The site considered here, on an MPN domain-containing protein from Lachnospiraceae, posed a problem of mixed chemistry. Its hydrophobic side chains lay among charged and polar groups, many of them on loops. A binder had to cover the nonpolar surface while compensating the polar groups for the water it displaced.

Target sequence: MKMKNLPLSERPYEKFFQMGAASMSDAELLAIIIKSGTKDCSALSVAQQILTGKNGNLLNLYELPLEELLQYPGIGMVKGIQLKAVAELSRRMAGQTYRQRIAMNSPKSIADYFMESMRHAKRERVVGAFFDIKGKLVDAVTFSTGSSSFAFFPKQEILKKALLLNCSQFVVLHNHPSGDPNPSEDDINTTRRLQSAANCLDLTLIDHMIIGDRTYFSFFENDLL

Starting minibinder, 63 residues: HLSPRERREARIERDSAAAIEMLREAIANGGTDSIYQVPYIEQLGRTNPEVARLLAQYKELMR

Folding the sequences together gives this model.
């Protein structure tokens, strides 16, 4: 279908040019990405169909597998891959914005930043997040545990990294592949040793956070630090 | 290159100055701002009396 003969609200390129991106609906933005529809179905109509599925919103681009996207009119392999690429870029941009804008304000804000990258891991991973005095994230680094649990991660390496970054405060995170964020006794003991070692170097472990399946446990919130 | 001791001292001095400004601002705002970094600021107060004084004042306002 030719977009040129439609009202402005159905000509997303022209609407974008005249009124800017903020004026556009989700379907209009998606129609720009799709570019063209089919003989019987405009790009805007295809976009609306994709958005009215499962979740009724843009999360469908992330959650629908490629093979389901291919079932929509005018969505072949190339367009399907492009849609999934846009979803992945958006996810990455949100992660970068979160890092740039999130100060160390609360356990929840830190957990939200790391949740998607950590909750799917099949093994326990240990991440050190290093902050300046104003609570701005300076860097986040993954530390090897070998094939073992958090209890065996090399505590000296996180402390060395803090000193190299010239950061005096940090948060340690690890995931439980089971999805249960509650600490084991070994988790508690290892955290206390790390805290004690950090204090000896005038470094502060602000929190230890355990990432489960869309849930977290904060040692700070539970008075275990 | 600074020695490890000199780097530590410079870091503590930098952070103490910043903590003083943060605490003064929080106190001026009536103590309603939550400071998640309090555990580190307490450590700074062990060697900086002005940080310790301001932190005590801030904590009194939070009560």
């Amino acid at each position: 279908m030719k977009m040129k003969n439609l009202p402005l609200s159905e000509r997303p390129y022209e609407k974008f040019f005249q009124m800017g991106a903020a004026s556009m609906s989700d379907a209009e933005l998606l129609a720009i990405i799709i570019k063209s529809g089919t003989k019987d179905c405009s790009a805007l109509s295809v976009a609306q169909q994709i958005l009215t599925g499962k979740n009724g919103n843009l999360l469908n681009l992330y959650e629908l597998p490629l093979e389901e996207l291919l079932q929509y009119p005018g969505i072949g392999m190339v367009k399907g891959i492009q849609l999934k690429a846009v979803a992945e870029l958006s996810r990455r941009m949100a992660g970068q914005t979160y890092r740039q804008r999130i100060a160390m304000n609360s356990p929840k804000s830190i957990a939200d930043y790391f949740m998607e990258s950590m909750r799917h891991a099949k093994r326990e991973r240990v991440v050190g997040a290093f902050f300046d005095i104003k609570g701005k994230l300076v860097d986040a680094v993954t530390f090897s545990t070998g094939s073992s649990s958090f209890a065996f991660f090399p505590k000296q390496e996180i402390l060395k990294k803090a000193l190299l970054l010239n950061c005096s405060q940090f948060v340690v995170l690890h995931n439980h592949p089971s999805g249960d964020p509650n600490p084991s006794e070994d988790d508690i003991n290892t955290t206390r040793r790390l805290q004690s070692a950090a204090n000896c170097l005038d470094l502060t472990l602000i929190d230890h956070m355990i990432i489960g399946d869309r849930t977290y446990f904060s040692f700070f919130e539970n008075d275990l630090l | 290159h600074l020695s490890p001791r000199e780097r530590r001292e410079a870091r503590i001095e930098r952070d103490s100055a910043a903590a003083i400004e943060m605490l003064r601002e929080a106190i001026a705002n009536g103590g309603t701002d939550s400071i998640y970094q309090v555990p580190y600021i307490e450590q700074l107060g062990r060697t900086n009396p002005e940080v310790a004084r301001l932190l005590a004042q801030y904590k009194e306002l939070m009560r």

All structures and binding effects described here were predicted by computation; none was measured in the laboratory. Each variant was compared with its parent sequence, the best design up to that point.

## Variant R14K

The R14K edit lowered the binder's predicted affinity. Arg14, in the binder's first helix, had hydrogen-bonded to the backbone of target Asn166, whereas the lysine variant could not be placed reliably on the target. Because lysine preserved the charge, the reach or hydrogen-bonding geometry of arginine probably mattered. Arg14 was retained.

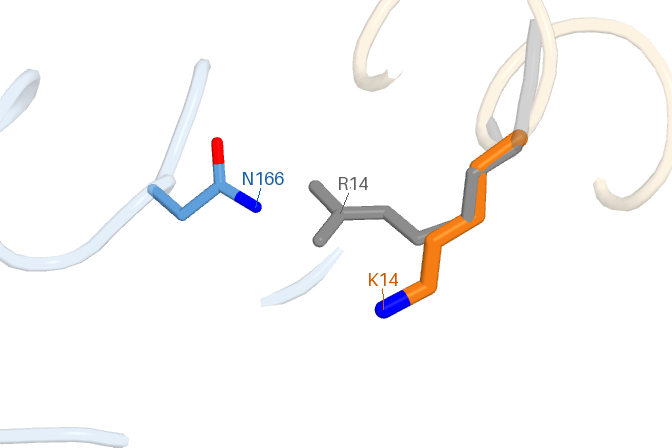
The R14K variant laid onto the parent pose near target Asn166, with the old side chain in gray, the new one in orange and target residues in blue. Throughout, dashed lines are the polar contacts of just the one model drawn; a bond that most other predictions lack is treated as absent in the text.

## Variant L44F

Variant L44F behaved in the predictions as a compromised binder. Leu44, in the binder's second helix, had only grazed target Ile133, yet phenylalanine left the complex without a well-defined arrangement. So slight a contact did not explain the loss, although the larger ring may have been hard to accommodate. Leucine was kept.

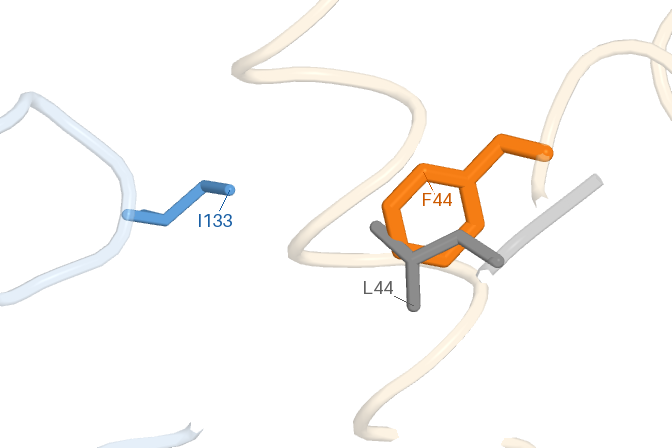
The L44F edit beside target Ile133.

## Variant Q43S

What Q43S produced was essentially unaltered predicted binding. Gln43, in the binder's second helix, had hydrogen-bonded to target Thr204, which the shorter serine scarcely reached. Binder Ile12 and Pro39 also lost their packing against target Asp202 and Ile206, respectively. These contacts appeared dispensable, but the edit offered no advantage and was not adopted.

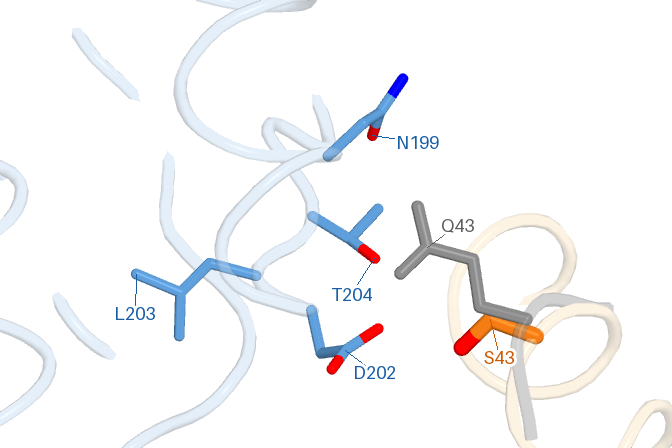
The Q43S edit with target Asn199, Asp202, Leu203 and Thr204.

## Variant Y40V

Predicted affinity for the target improved after Y40V. Tyr40, in the binder's second helix, had rested against target Ile133, Ser168, Gln169 and Thr204 and hydrogen-bonded to Ser168. Valine covered the same residues without that bond.

Elsewhere, binder Arg11 gained hydrogen bonds to the backbone of target Leu201 and Asp202, and binder Leu44 settled against Ile133, while binder Ala18 and Gln37 lost packing on Ile133 and Gln169, respectively. The compact side chain may have let the helices seat more favorably. Y40V entered the parent sequence.

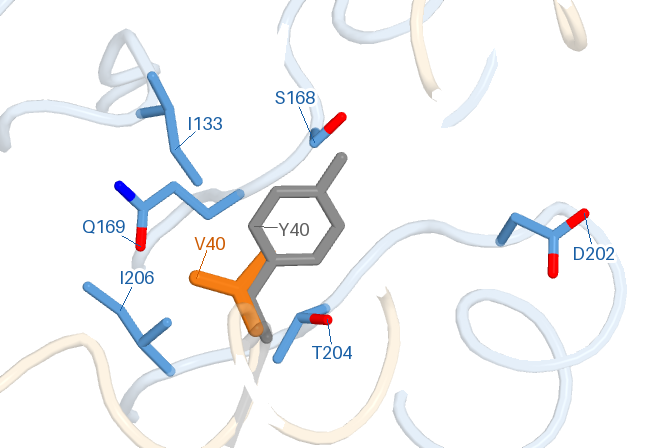
The Y40V edit among target Ile133, Ser168, Gln169, Asp202, Thr204 and Ile206.

## Variant D15Q

The D15Q edit sharply lowered computed affinity. Asp15, in the binder's first helix, had lain against target Ile133 and hydrogen-bonded to Ser168; with glutamine, no dependable binding mode emerged. A short carboxylate probably suited the serine better than a longer, neutral amide, although length and charge were not separated. The edit was discarded.

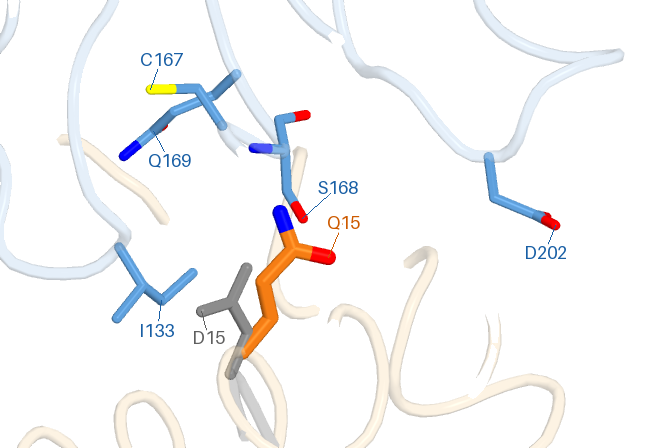
The D15Q variant laid onto the parent pose, with target Ile133, Cys167, Ser168, Gln169 and Asp202.

## Variant R11Q

Variant R11Q was modelled as a severely compromised binder. From the first helix, binder Arg11 had contacted target Asn166 and hydrogen-bonded to Ser168 and the backbone of Leu201 and Asp202. The glutamine variant had no convincing position on the target. Shorter and with fewer hydrogen-bond donors, glutamine presumably could not bridge these loops, and Arg11 stayed.

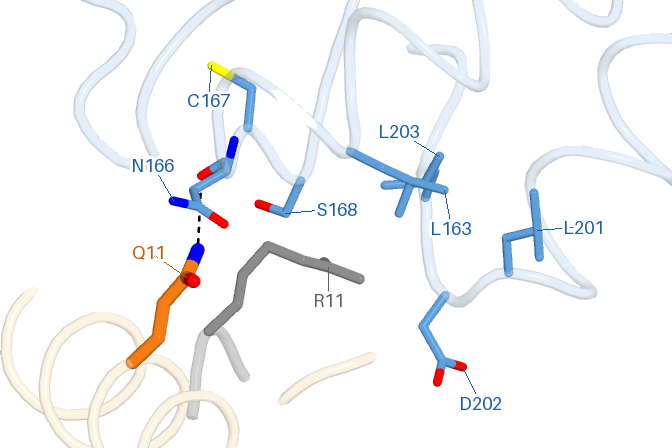
The R11Q edit with target residues including Asn166, Ser168, Leu201 and Asp202.

## Variant M22I

The M22I edit produced weaker predicted binding. Isoleucine at this first-helix position still met target Ile133 and Lys134, as methionine had, but binder Leu44 lost its packing on Ile133. Branching near the backbone may have fitted this patch less well than the flexible methionine, which was retained.

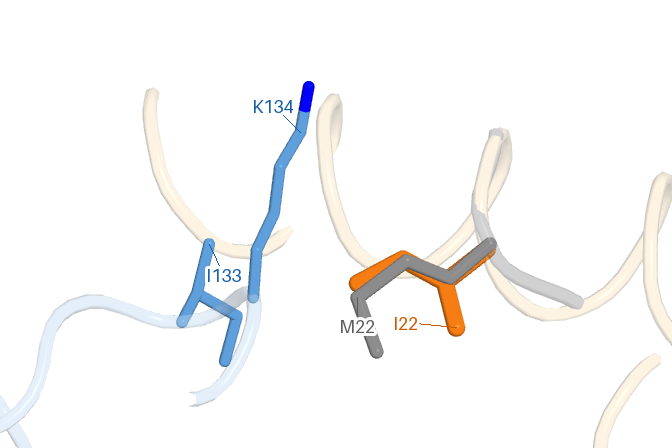
The M22I edit beside target Ile133 and Lys134.

## Variant R11Y

Computed affinity after R11Y was greatly reduced. Where binder Arg11 had linked target Ser168 with the backbone of Leu201 and Asp202, tyrosine yielded no trustworthy complex. Bulk and a hydroxyl group were apparently no substitute for a flexible, charged donor facing backbone carbonyls. The parent sequence stood.

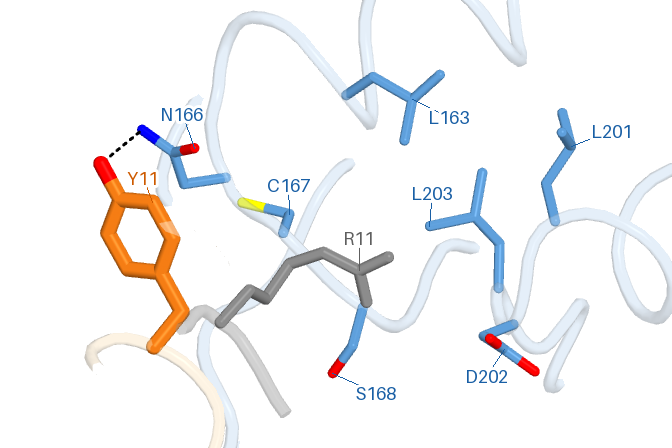
The R11Y edit with target residues including Asn166, Ser168, Leu201 and Asp202.

## Variant Q37M

The Q37M edit left predicted affinity about the same. Gln37, in the binder's second helix, had brushed target Met104, Asn105, Ile133, Lys134, Gly135 and Gln169, whereas methionine found no consistent partner. Binder Ile35 gained a backbone hydrogen bond with target Asn105 and packing on Pro107. Against this, binder Arg11 exchanged its hydrogen bond to target Ser168 for simple packing, and binder Val40 lost contact with Ser168 and Thr204. These changes may have cancelled, and the edit was not carried forward.

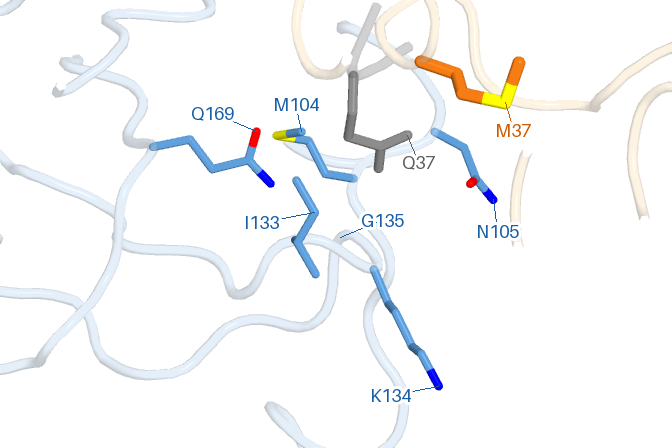
The Q37M edit among target Met104, Asn105, Ile133, Lys134, Gly135 and Gln169.

## Variant R8P

Variant R8P behaved as a far poorer binder in the predictions. Arg8, in the binder's first helix, had packed against target Asp202 and formed a salt bridge with it; proline made no lasting contact. Binder Arg11 also lost its bond to the backbone of target Leu201, although binder Gln43 gained packing on Asp202. Proline lacks a backbone amide hydrogen and may have distorted the helix besides removing contacts. The edit was rejected.

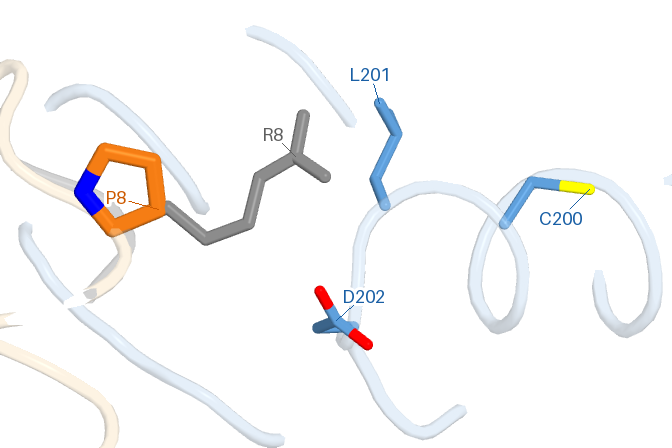
The R8P edit beside target Cys200, Leu201 and Asp202.

## Variant I35K

What I35K produced was tighter predicted binding. Ile35, in a binder loop, had no persistent contact with the target, and lysine only skimmed target Phe220. Binder Gln43 gained packing on target Asp202, while binder Tyr36, Val40 and Leu44 lost it on Asn105, Ser168 and Ile133, respectively. The contacts did not account for the gain, though lysine may have suited an exposed position better. I35K joined Y40V in the parent sequence.

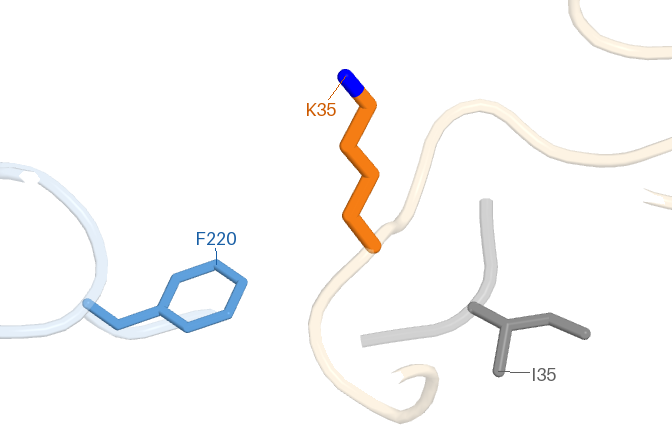
The I35K edit near target Phe220, with the parent binder laid onto the new pose.

## Variant R11A

Expected affinity for the target was reduced after R11A. Alanine still touched target Asn166 but lacked arginine's packing on Leu203 and its bonds to the backbone of Leu201 and Asp202. Binder Val40 regained contact with target Ser168, and binder Gln43 moved its hydrogen bond from Thr204 to Asp202. Losing the arginine's bonds was again the likely cost. The penalty was milder than with glutamine or tyrosine, but the parent sequence also differed. Arg11 was kept.

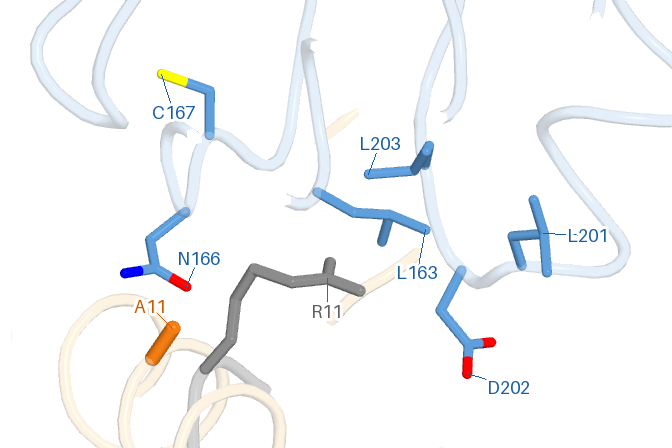
The R11A edit with target residues including Asn166, Leu201, Asp202 and Leu203.

## Variant T47H

The T47H edit raised modelled affinity. Thr47, in the binder's second helix, had not engaged the target consistently, whereas histidine lay against target Asp202 and hydrogen-bonded to it. Binder Val40 regained packing on target Ser168, while binder Gln37 and Gln43 lost bonds to the Lys134 backbone and Thr204, respectively. The imidazole probably brought a donor within reach of a carboxylate too distant for threonine. T47H was carried forward.

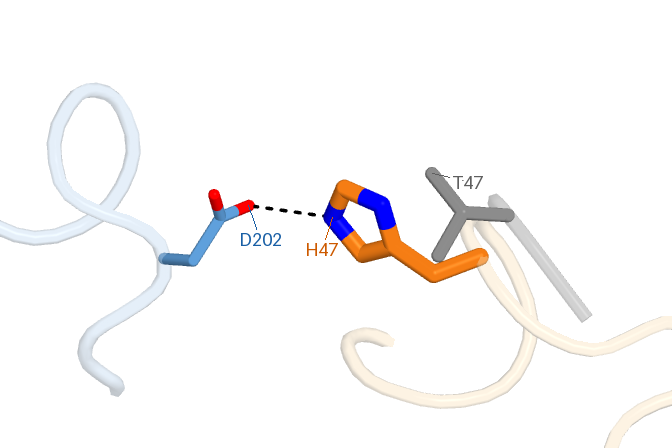
The T47H edit beside target Asp202.

## Variant R8F

Variant R8F was predicted to bind about as well as the parent sequence. Phenylalanine kept the packing on target Asp202 but gave up the salt bridge. Binder Arg7 and Gln37 gained bonds to the backbone of target Leu163 and Ile133, respectively, and binder Val40 reached Ile206, while binder Ile12 left Asp202. The salt bridge thus seemed replaceable, at least with His47 present, suggesting that proline's penalty arose from helix distortion or lost packing. Arg8 remained.

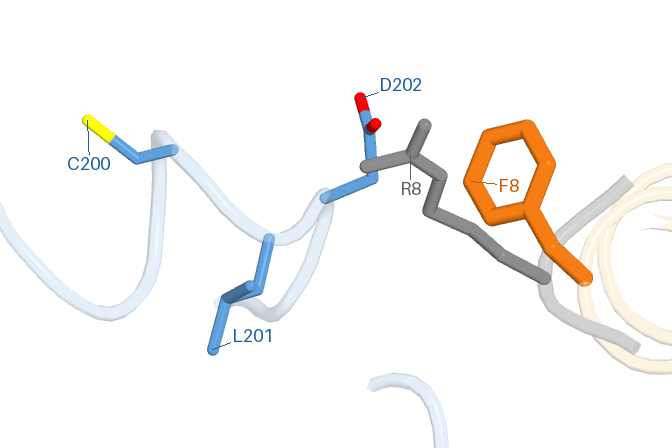
The R8F edit beside target Cys200, Leu201 and Asp202.

## Variant I41F

The I41F edit produced tighter computed binding. Ile41, in the binder's second helix, had made no stable target contact, and phenylalanine met target Ile133 only lightly. However, binder Arg7 and Gln37 gained hydrogen bonds to the backbone of target Leu163 and Ile133, respectively, and binder Gln43 gained one to Asp202. The ring may have acted indirectly, by adjusting how the helices packed. The edit was adopted.

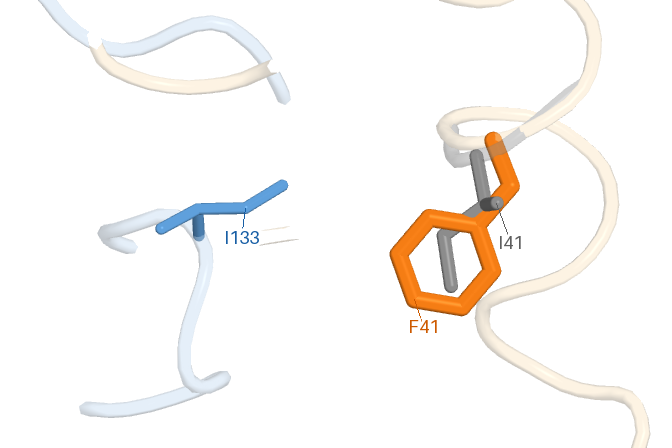
The I41F edit beside target Ile133.

## What the predictions favored

The best design carried I35K+Y40V+I41F+T47H. It was predicted to bind far better than the starting design, with a confidently modelled interface.

Final sequence: HLSPRERREARIERDSAAAIEMLREAIANGGTDSKYQVPVFEQLGRHNPEVARLLAQYKELMR

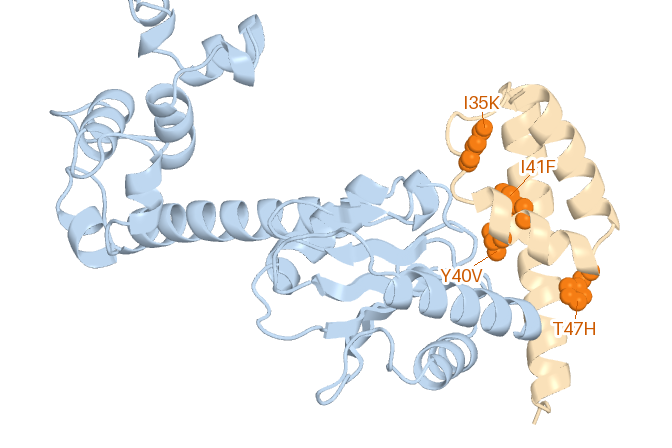
The whole final complex, with the target in pale blue, the binder in pale orange and side chains that differ from the start as orange spheres.

On the binder's first helix, the predictions favored specific polar partners for the target's loops: Arg11 for Ser168 and the backbone of Leu201 and Asp202, Arg14 for the Asn166 backbone, and Asp15 for Ser168. Flexible Met22 was preferred over isoleucine against target Ile133 and Lys134. Binder position 8 accepted either arginine or phenylalanine against target Asp202.

On the second helix, they favored compact valine at position 40, histidine at 47 to bond with target Asp202, and phenylalanine at 41, while positions 37 and 43 tolerated the edits tried. In the binder's loop, lysine was preferred at 35. Neighboring Tyr36 lay against a patch including target Met104, Pro107, Ile206 and Phe220 and hydrogen-bonded to Asp207, but was never varied.

The changes to avoid, by these predictions, were above all replacing Arg11, exchanging Asp15 for glutamine and placing proline at position 8. Lysine at 14, isoleucine at 22 and phenylalanine at 44 were also disfavored, so preserving charge or hydrophobicity alone was not enough at this site.